Design review of an antibody Fv against a bacterial TusA family sulfurtransferase

This site on a bacterial TusA family sulfurtransferase posed a problem of mixed chemistry: a largely nonpolar helical face carried a charged lysine and was bordered by polar side chains and exposed backbone. A binder had to cover the greasy surface without leaving those polar groups unpaired.

Target sequence: MDVKEDHLLDARGLKCPMPSVKTALALEQLESGGIVKVIIDDPVSRNDLPQWVKGNGHHVLGIEEKDDCVEVYVKKGGG

Starting Fv: VH: EVQLQQSGPELVKPGASVKVSCKASGYTFTKSEMYWVKQSHGKSLEWIGYIFTDTGGASYNQKFKGKATLTVDKSSSTAFMHLNSLTSEDSAVYYCAREGPGDGKLSQYWGQGTSVTVSS VL: DIVLTQSPASLAVSLGQRATISCKASQSINRYFGIVINWYQQKPGQPPKLLIYANSYRASAIPARFSGSGSGTDFTLNIHPVQEEDAATYYCQQISPSQLTFGGGTKLEIK

Binder residues carry H: or L: for the heavy or light chain, target residues have no prefix, and numbering is sequential along each chain. All structures and binding changes came from computation, and none was checked by experiment. Each variant was built on and compared with the reference, the best design up to that point.

Variant 1. With H:A58L, L:F33W and L:Y57K together, the complex was predicted to be far less stable. H:Ala58 had grazed Gln29, L:Phe33 had rested against Val21, Ala24 and Trp52, and L:Tyr57 had covered Lys15 while hydrogen-bonding to the Cys16 backbone. No reliable pose emerged. Crowding or a new positive charge beside Lys15 could have contributed, but no edit could be blamed individually.

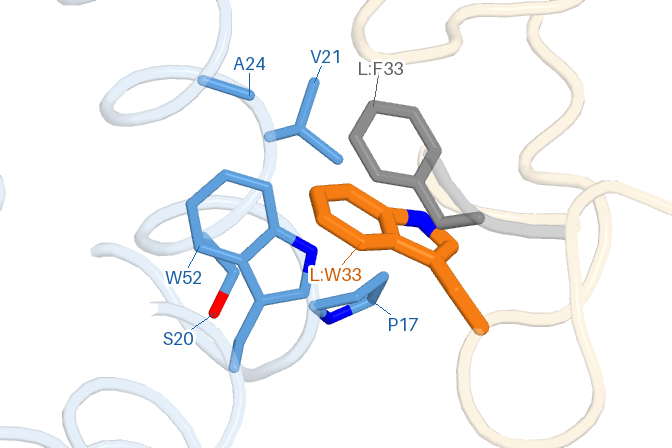
L:F33W near target Val21, Ala24 and Trp52, with the old side chain gray, the new one orange and target residues blue. In every panel, a dashed line is a polar contact in that particular model; the discussion ignores those that don't recur across predictions.

Variant 2. Once H:Y50W was made, the modelled grip was looser than that of the reference. In CDR-H2, H:Tyr50 had both lain against Leu25 and hydrogen-bonded to its backbone. Tryptophan kept only the packing, and L:Pro97 lost contact with Glu28. The larger ring apparently could not make up for the hydroxyl.

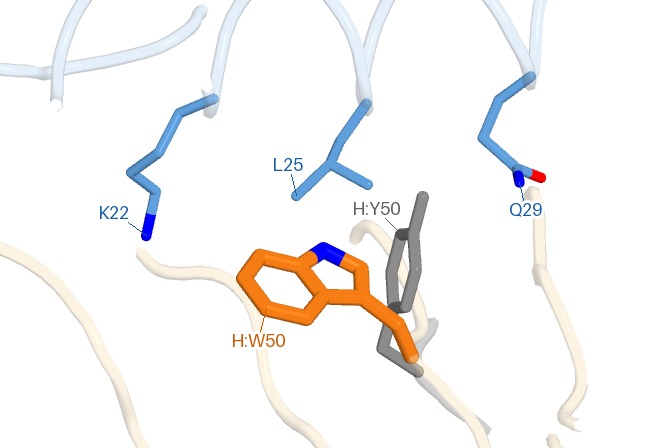
H:Y50W near target Lys22, Leu25 and Gln29.

Variant 3. When H:S59Y was introduced, predicted binding weakened sharply. The small CDR-H2 serine had sat against Gln29, and tyrosine gave no dependable pose. Too little room for a ring was a plausible but unverified explanation.

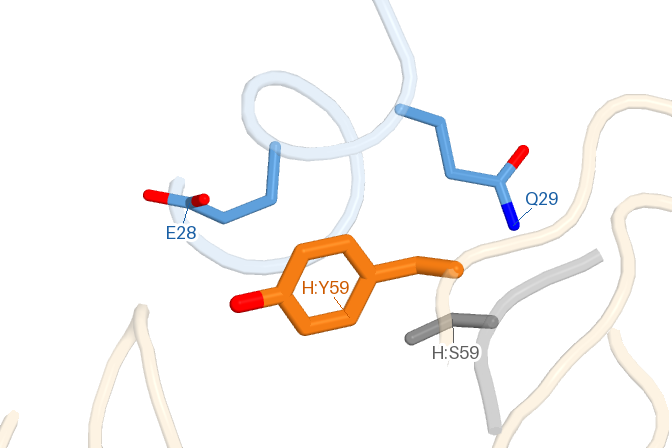
H:S59Y near target Glu28 and Gln29.

Variant 4. Giving the binder L:F33A made the computed complex less stable. The CDR-L1 phenylalanine had spanned Val21, Ala24 and Trp52, whereas alanine made no lasting contact. A methyl group was presumably too short to cover this hydrophobic patch.

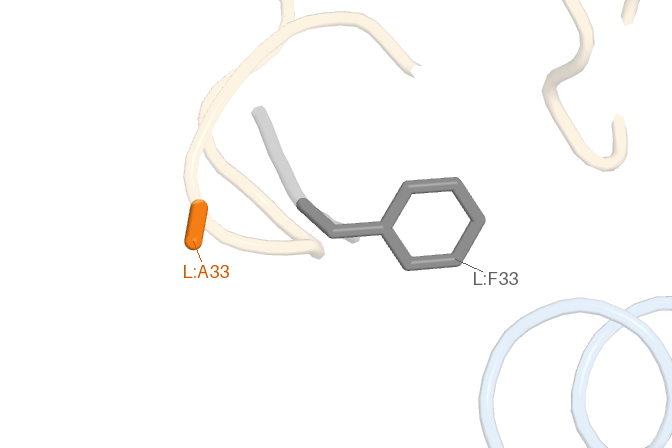
L:F33A, with the old binder laid onto the new pose and no target residue near enough to draw.

Variant 5. After H:F52T, the binder was expected to hold the target far more loosely. The CDR-H2 ring had lain against His7, Ala26 and Gln29, linking a strand to the neighbouring helix. With threonine the complex could not be placed with confidence, suggesting that this link needed a larger side chain.

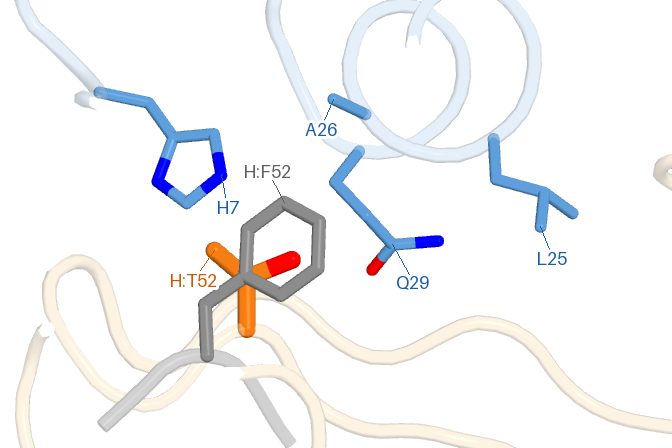
H:F52T near target His7, Leu25, Ala26 and Gln29.

Variant 6. Introducing H:Y50N weakened predicted binding. Asparagine formed a hydrogen bond to Gln29 but gave up both the packing and the backbone bond at Leu25. Taken with the tryptophan result, this suggested that tyrosine suited the position by combining a ring with a well-placed hydroxyl.

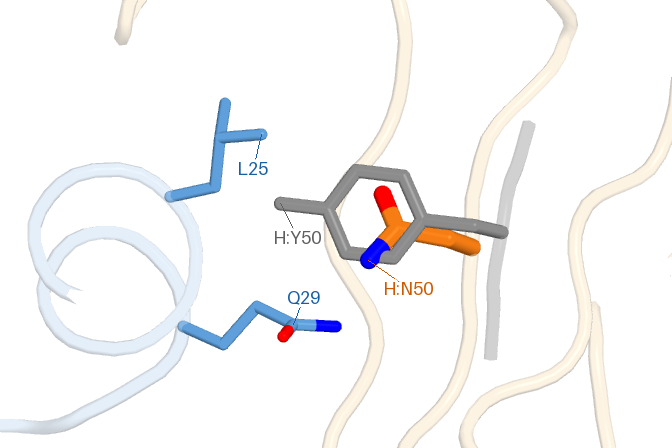
H:Y50N near target Leu25 and Gln29.

Variant 7. With H:F52S, the complex was predicted to be much less stable. Like threonine, serine left no trustworthy pose. A small polar group probably could not replace the broad surface that phenylalanine offered His7, Ala26 and Gln29.

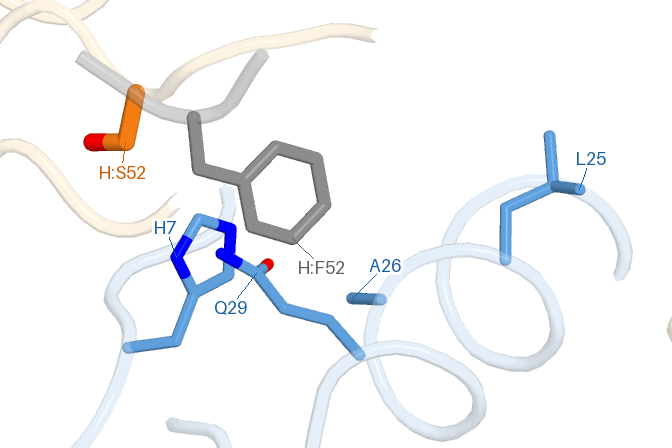
H:F52S near target His7, Leu25, Ala26 and Gln29.

Variant 8. Once H:G57Y, H:S59T and L:R31D were made, the modelled grip loosened. H:Tyr57 only brushed Gln29, as glycine had, along with Leu30. H:Thr59 added a hydrogen bond to its contact with Gln29, while L:Asp31 lost the arginine's faint touch on Glu28. Elsewhere, L:Tyr32 bonded to Asp48 and L:Phe33 reached Pro17, but H:Tyr50 stopped packing against Leu25 and L:Pro97 left Glu28. The losses may have outweighed the gains, though the edits could not be separated. The starting design remained the reference.

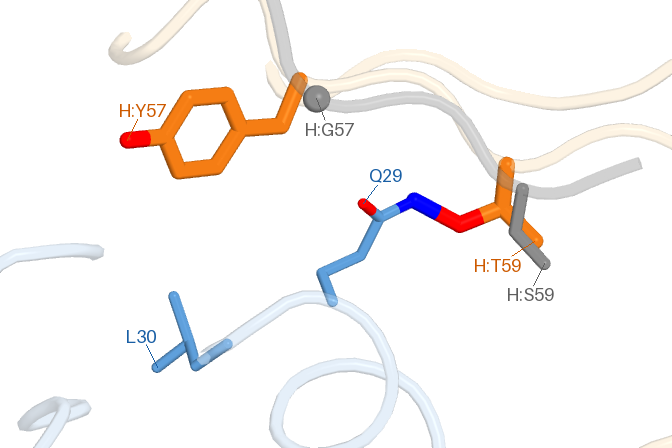
H:S59T and H:G57Y near target Gln29 and Leu30.

Variant 9. When H:K31Y was introduced, predicted binding improved. The CDR-H1 lysine had rested on Leu8, and tyrosine covered both Leu8 and Asp10. A flat ring probably suited this strand better than a flexible charged chain, even with an aspartate nearby. The edit was carried forward.

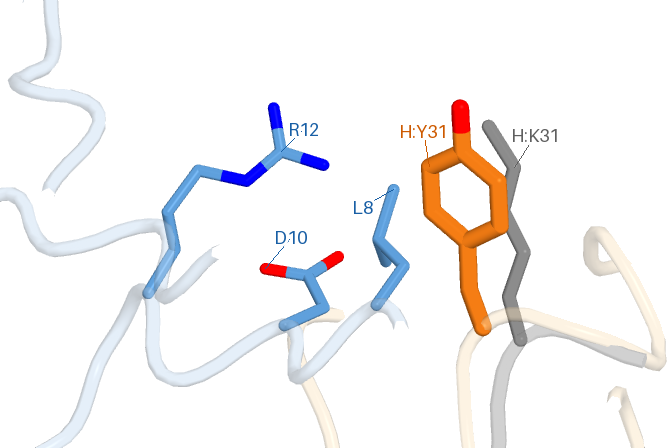
H:K31Y near target Leu8, Asp10 and Arg12.

Variant 10. Adding H:F52Y made the computed complex more stable. Tyrosine preserved the contacts with His7, Ala26 and Gln29 and added a hydrogen bond to the Ala26 backbone. That bond likely outweighed the contacts lost between H:Pro101 and Asp10 and between L:Pro97 and Ala24. This variant became the reference.

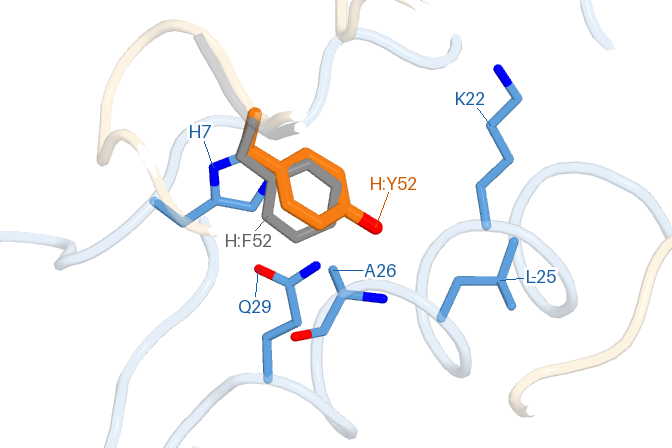
H:F52Y near target His7, Ala26 and Gln29.

Variant 11. After H:T55I, H:L106Y and L:V36L, the binder was expected to grip more tightly. H:Ile55 kept threonine's contact with His7 using a wholly nonpolar side chain. In CDR-H3, H:Tyr106 extended leucine's coverage of Leu14 to Gly13. In CDR-L1, L:Leu36 settled against Pro17, where valine had only skimmed Met18 and Val21. Framework residue L:Tyr53 gained contact with Leu14 and a bond to the Lys15 backbone, and H:Pro101 returned to Asp10, while L:Tyr32 let go of Ala24 and Glu28. Fuller coverage of the Gly13 to Pro17 loop may explain the gain, but no edit was tested alone. All three were kept.

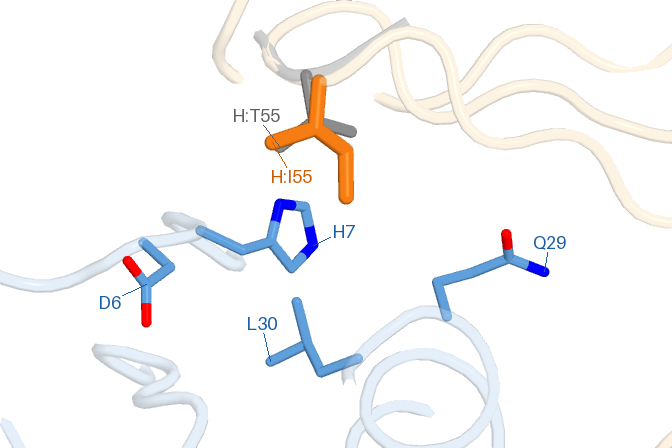
H:T55I near target Asp6, His7, Gln29 and Leu30.

Variant 12. Introducing H:Y52T greatly weakened predicted binding. Threonine reached only His7, abandoning Ala26 and Gln29, and L:Tyr53 lost its bond to the Lys15 backbone. H:Tyr35 gained a bond to Lys22, and H:Tyr50 engaged Leu25 and Gln29, but these evidently did not compensate. The result again pointed to the value of a ring here.

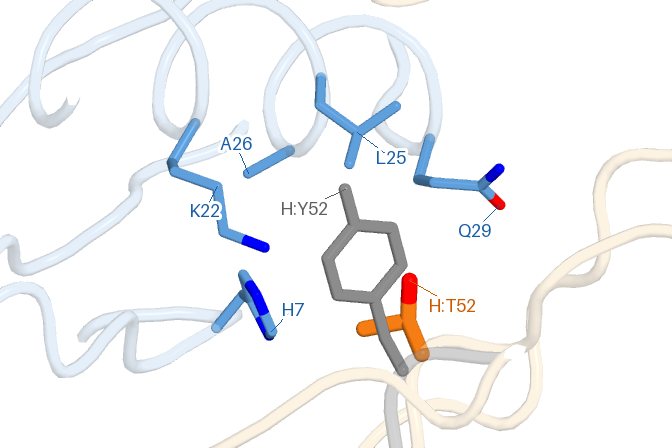
H:Y52T near target His7, Ala26 and Gln29.

Variant 13. With H:E33H, H:Y52L and H:G57E, the complex was predicted to be far less stable. H:His33 traded the glutamate's salt bridge with Lys22 for a hydrogen bond to His7 and contact with Ala26. H:Leu52 retained His7 and Gln29 but lost Ala26, and H:Glu57 stayed as marginal to Gln29 as glycine. H:Tyr35 picked up Lys22 and H:Tyr50 picked up Leu25, while H:Ile55 left His7 and L:Tyr53 left Leu14 and Lys15. The missing salt bridge and ring were both plausible causes.

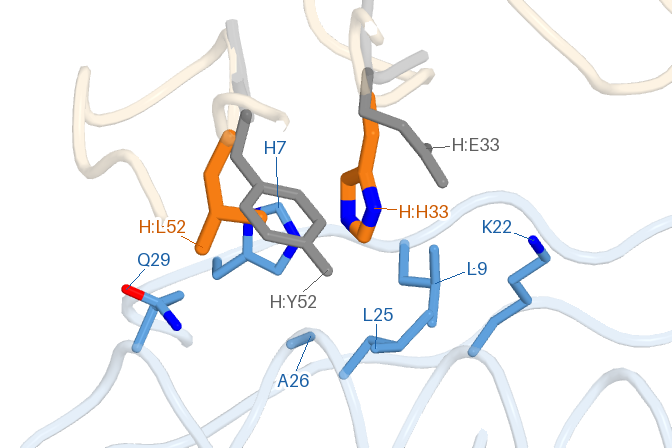
H:Y52L and H:E33H near target His7, Lys22, Ala26 and Gln29.

Variant 14. Once L:Y32F was made, the modelled grip was about as tight as before. Either ring only grazed Asn56, and the earlier bond to Glu28 was already gone, so the hydroxyl seemed to contribute little in this reference. The edit was not adopted.

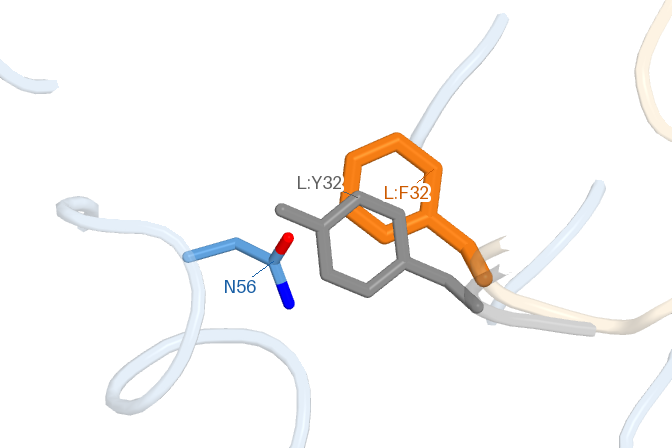
L:Y32F near target Asn56.

Variant 15. When H:Y31F, H:I55D and H:E99M were introduced, predicted binding fell steeply. H:Phe31 still covered Leu8 and Asp10. H:Asp55 gave up close packing on His7 and placed a negative charge near Asp6, while H:Met99 lost the CDR-H3 salt bridge to Lys22 and found no stable partner. L:Phe33 gained contact with Ala24. The two charge changes were the likelier causes, though neither was isolated.

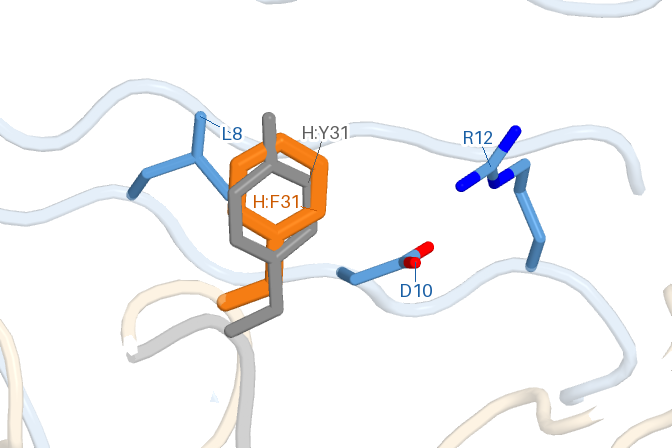
H:Y31F near target Leu8, Asp10 and Arg12.

The best design was variant 11, carrying H:K31Y, H:F52Y, H:T55I, H:L106Y and L:V36L. It had a confidently modelled interface and was predicted to bind far better than the start.

Final Fv: VH: EVQLQQSGPELVKPGASVKVSCKASGYTFTYSEMYWVKQSHGKSLEWIGYIYTDIGGASYNQKFKGKATLTVDKSSSTAFMHLNSLTSEDSAVYYCAREGPGDGKYSQYWGQGTSVTVSS VL: DIVLTQSPASLAVSLGQRATISCKASQSINRYFGILINWYQQKPGQPPKLLIYANSYRASAIPARFSGSGSGTDFTLNIHPVQEEDAATYYCQQISPSQLTFGGGTKLEIK

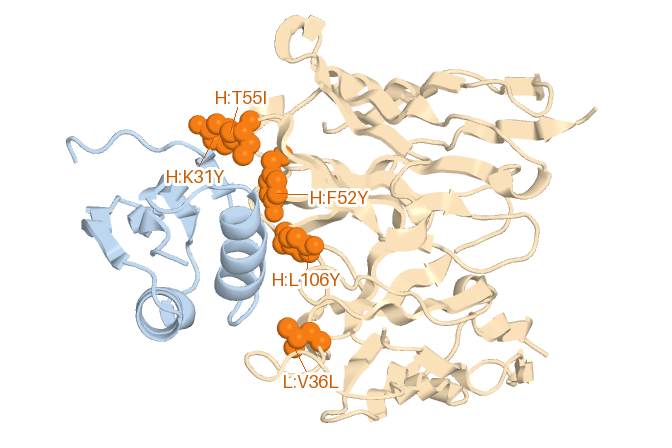
The whole final complex, with the target pale blue, the binder pale orange and side chains differing from the start as orange spheres.

Overall, the predictions favored aromatic coverage supported by hydrogen bonds to the target backbone. The clearest preference was for a ring at H:52 across His7, Ala26 and Gln29, ideally tyrosine. They also favored H:Tyr31 over Leu8 and Asp10, and L:Phe33 against Val21 and Trp52. H:Tyr50 outperformed its replacements early on, although it was not among the main final contacts.

The best model paired Lys22 with H:Glu33 and H:Glu99, and met His7 with H:Asp54 and H:Ile55. H:Tyr106, L:Leu36, L:Tyr53 and L:Tyr57 covered the Gly13 to Pro17 loop, while L:Ala54 and L:Ile95 lay against Met18. Support for these positions came only from contacts or combined edits.

The predictions argued against small polar residues at H:52, alanine at L:33 and a bulky ring at H:59. More tentatively, they discouraged removing either glutamate from Lys22 or adding negative charge beside Asp6.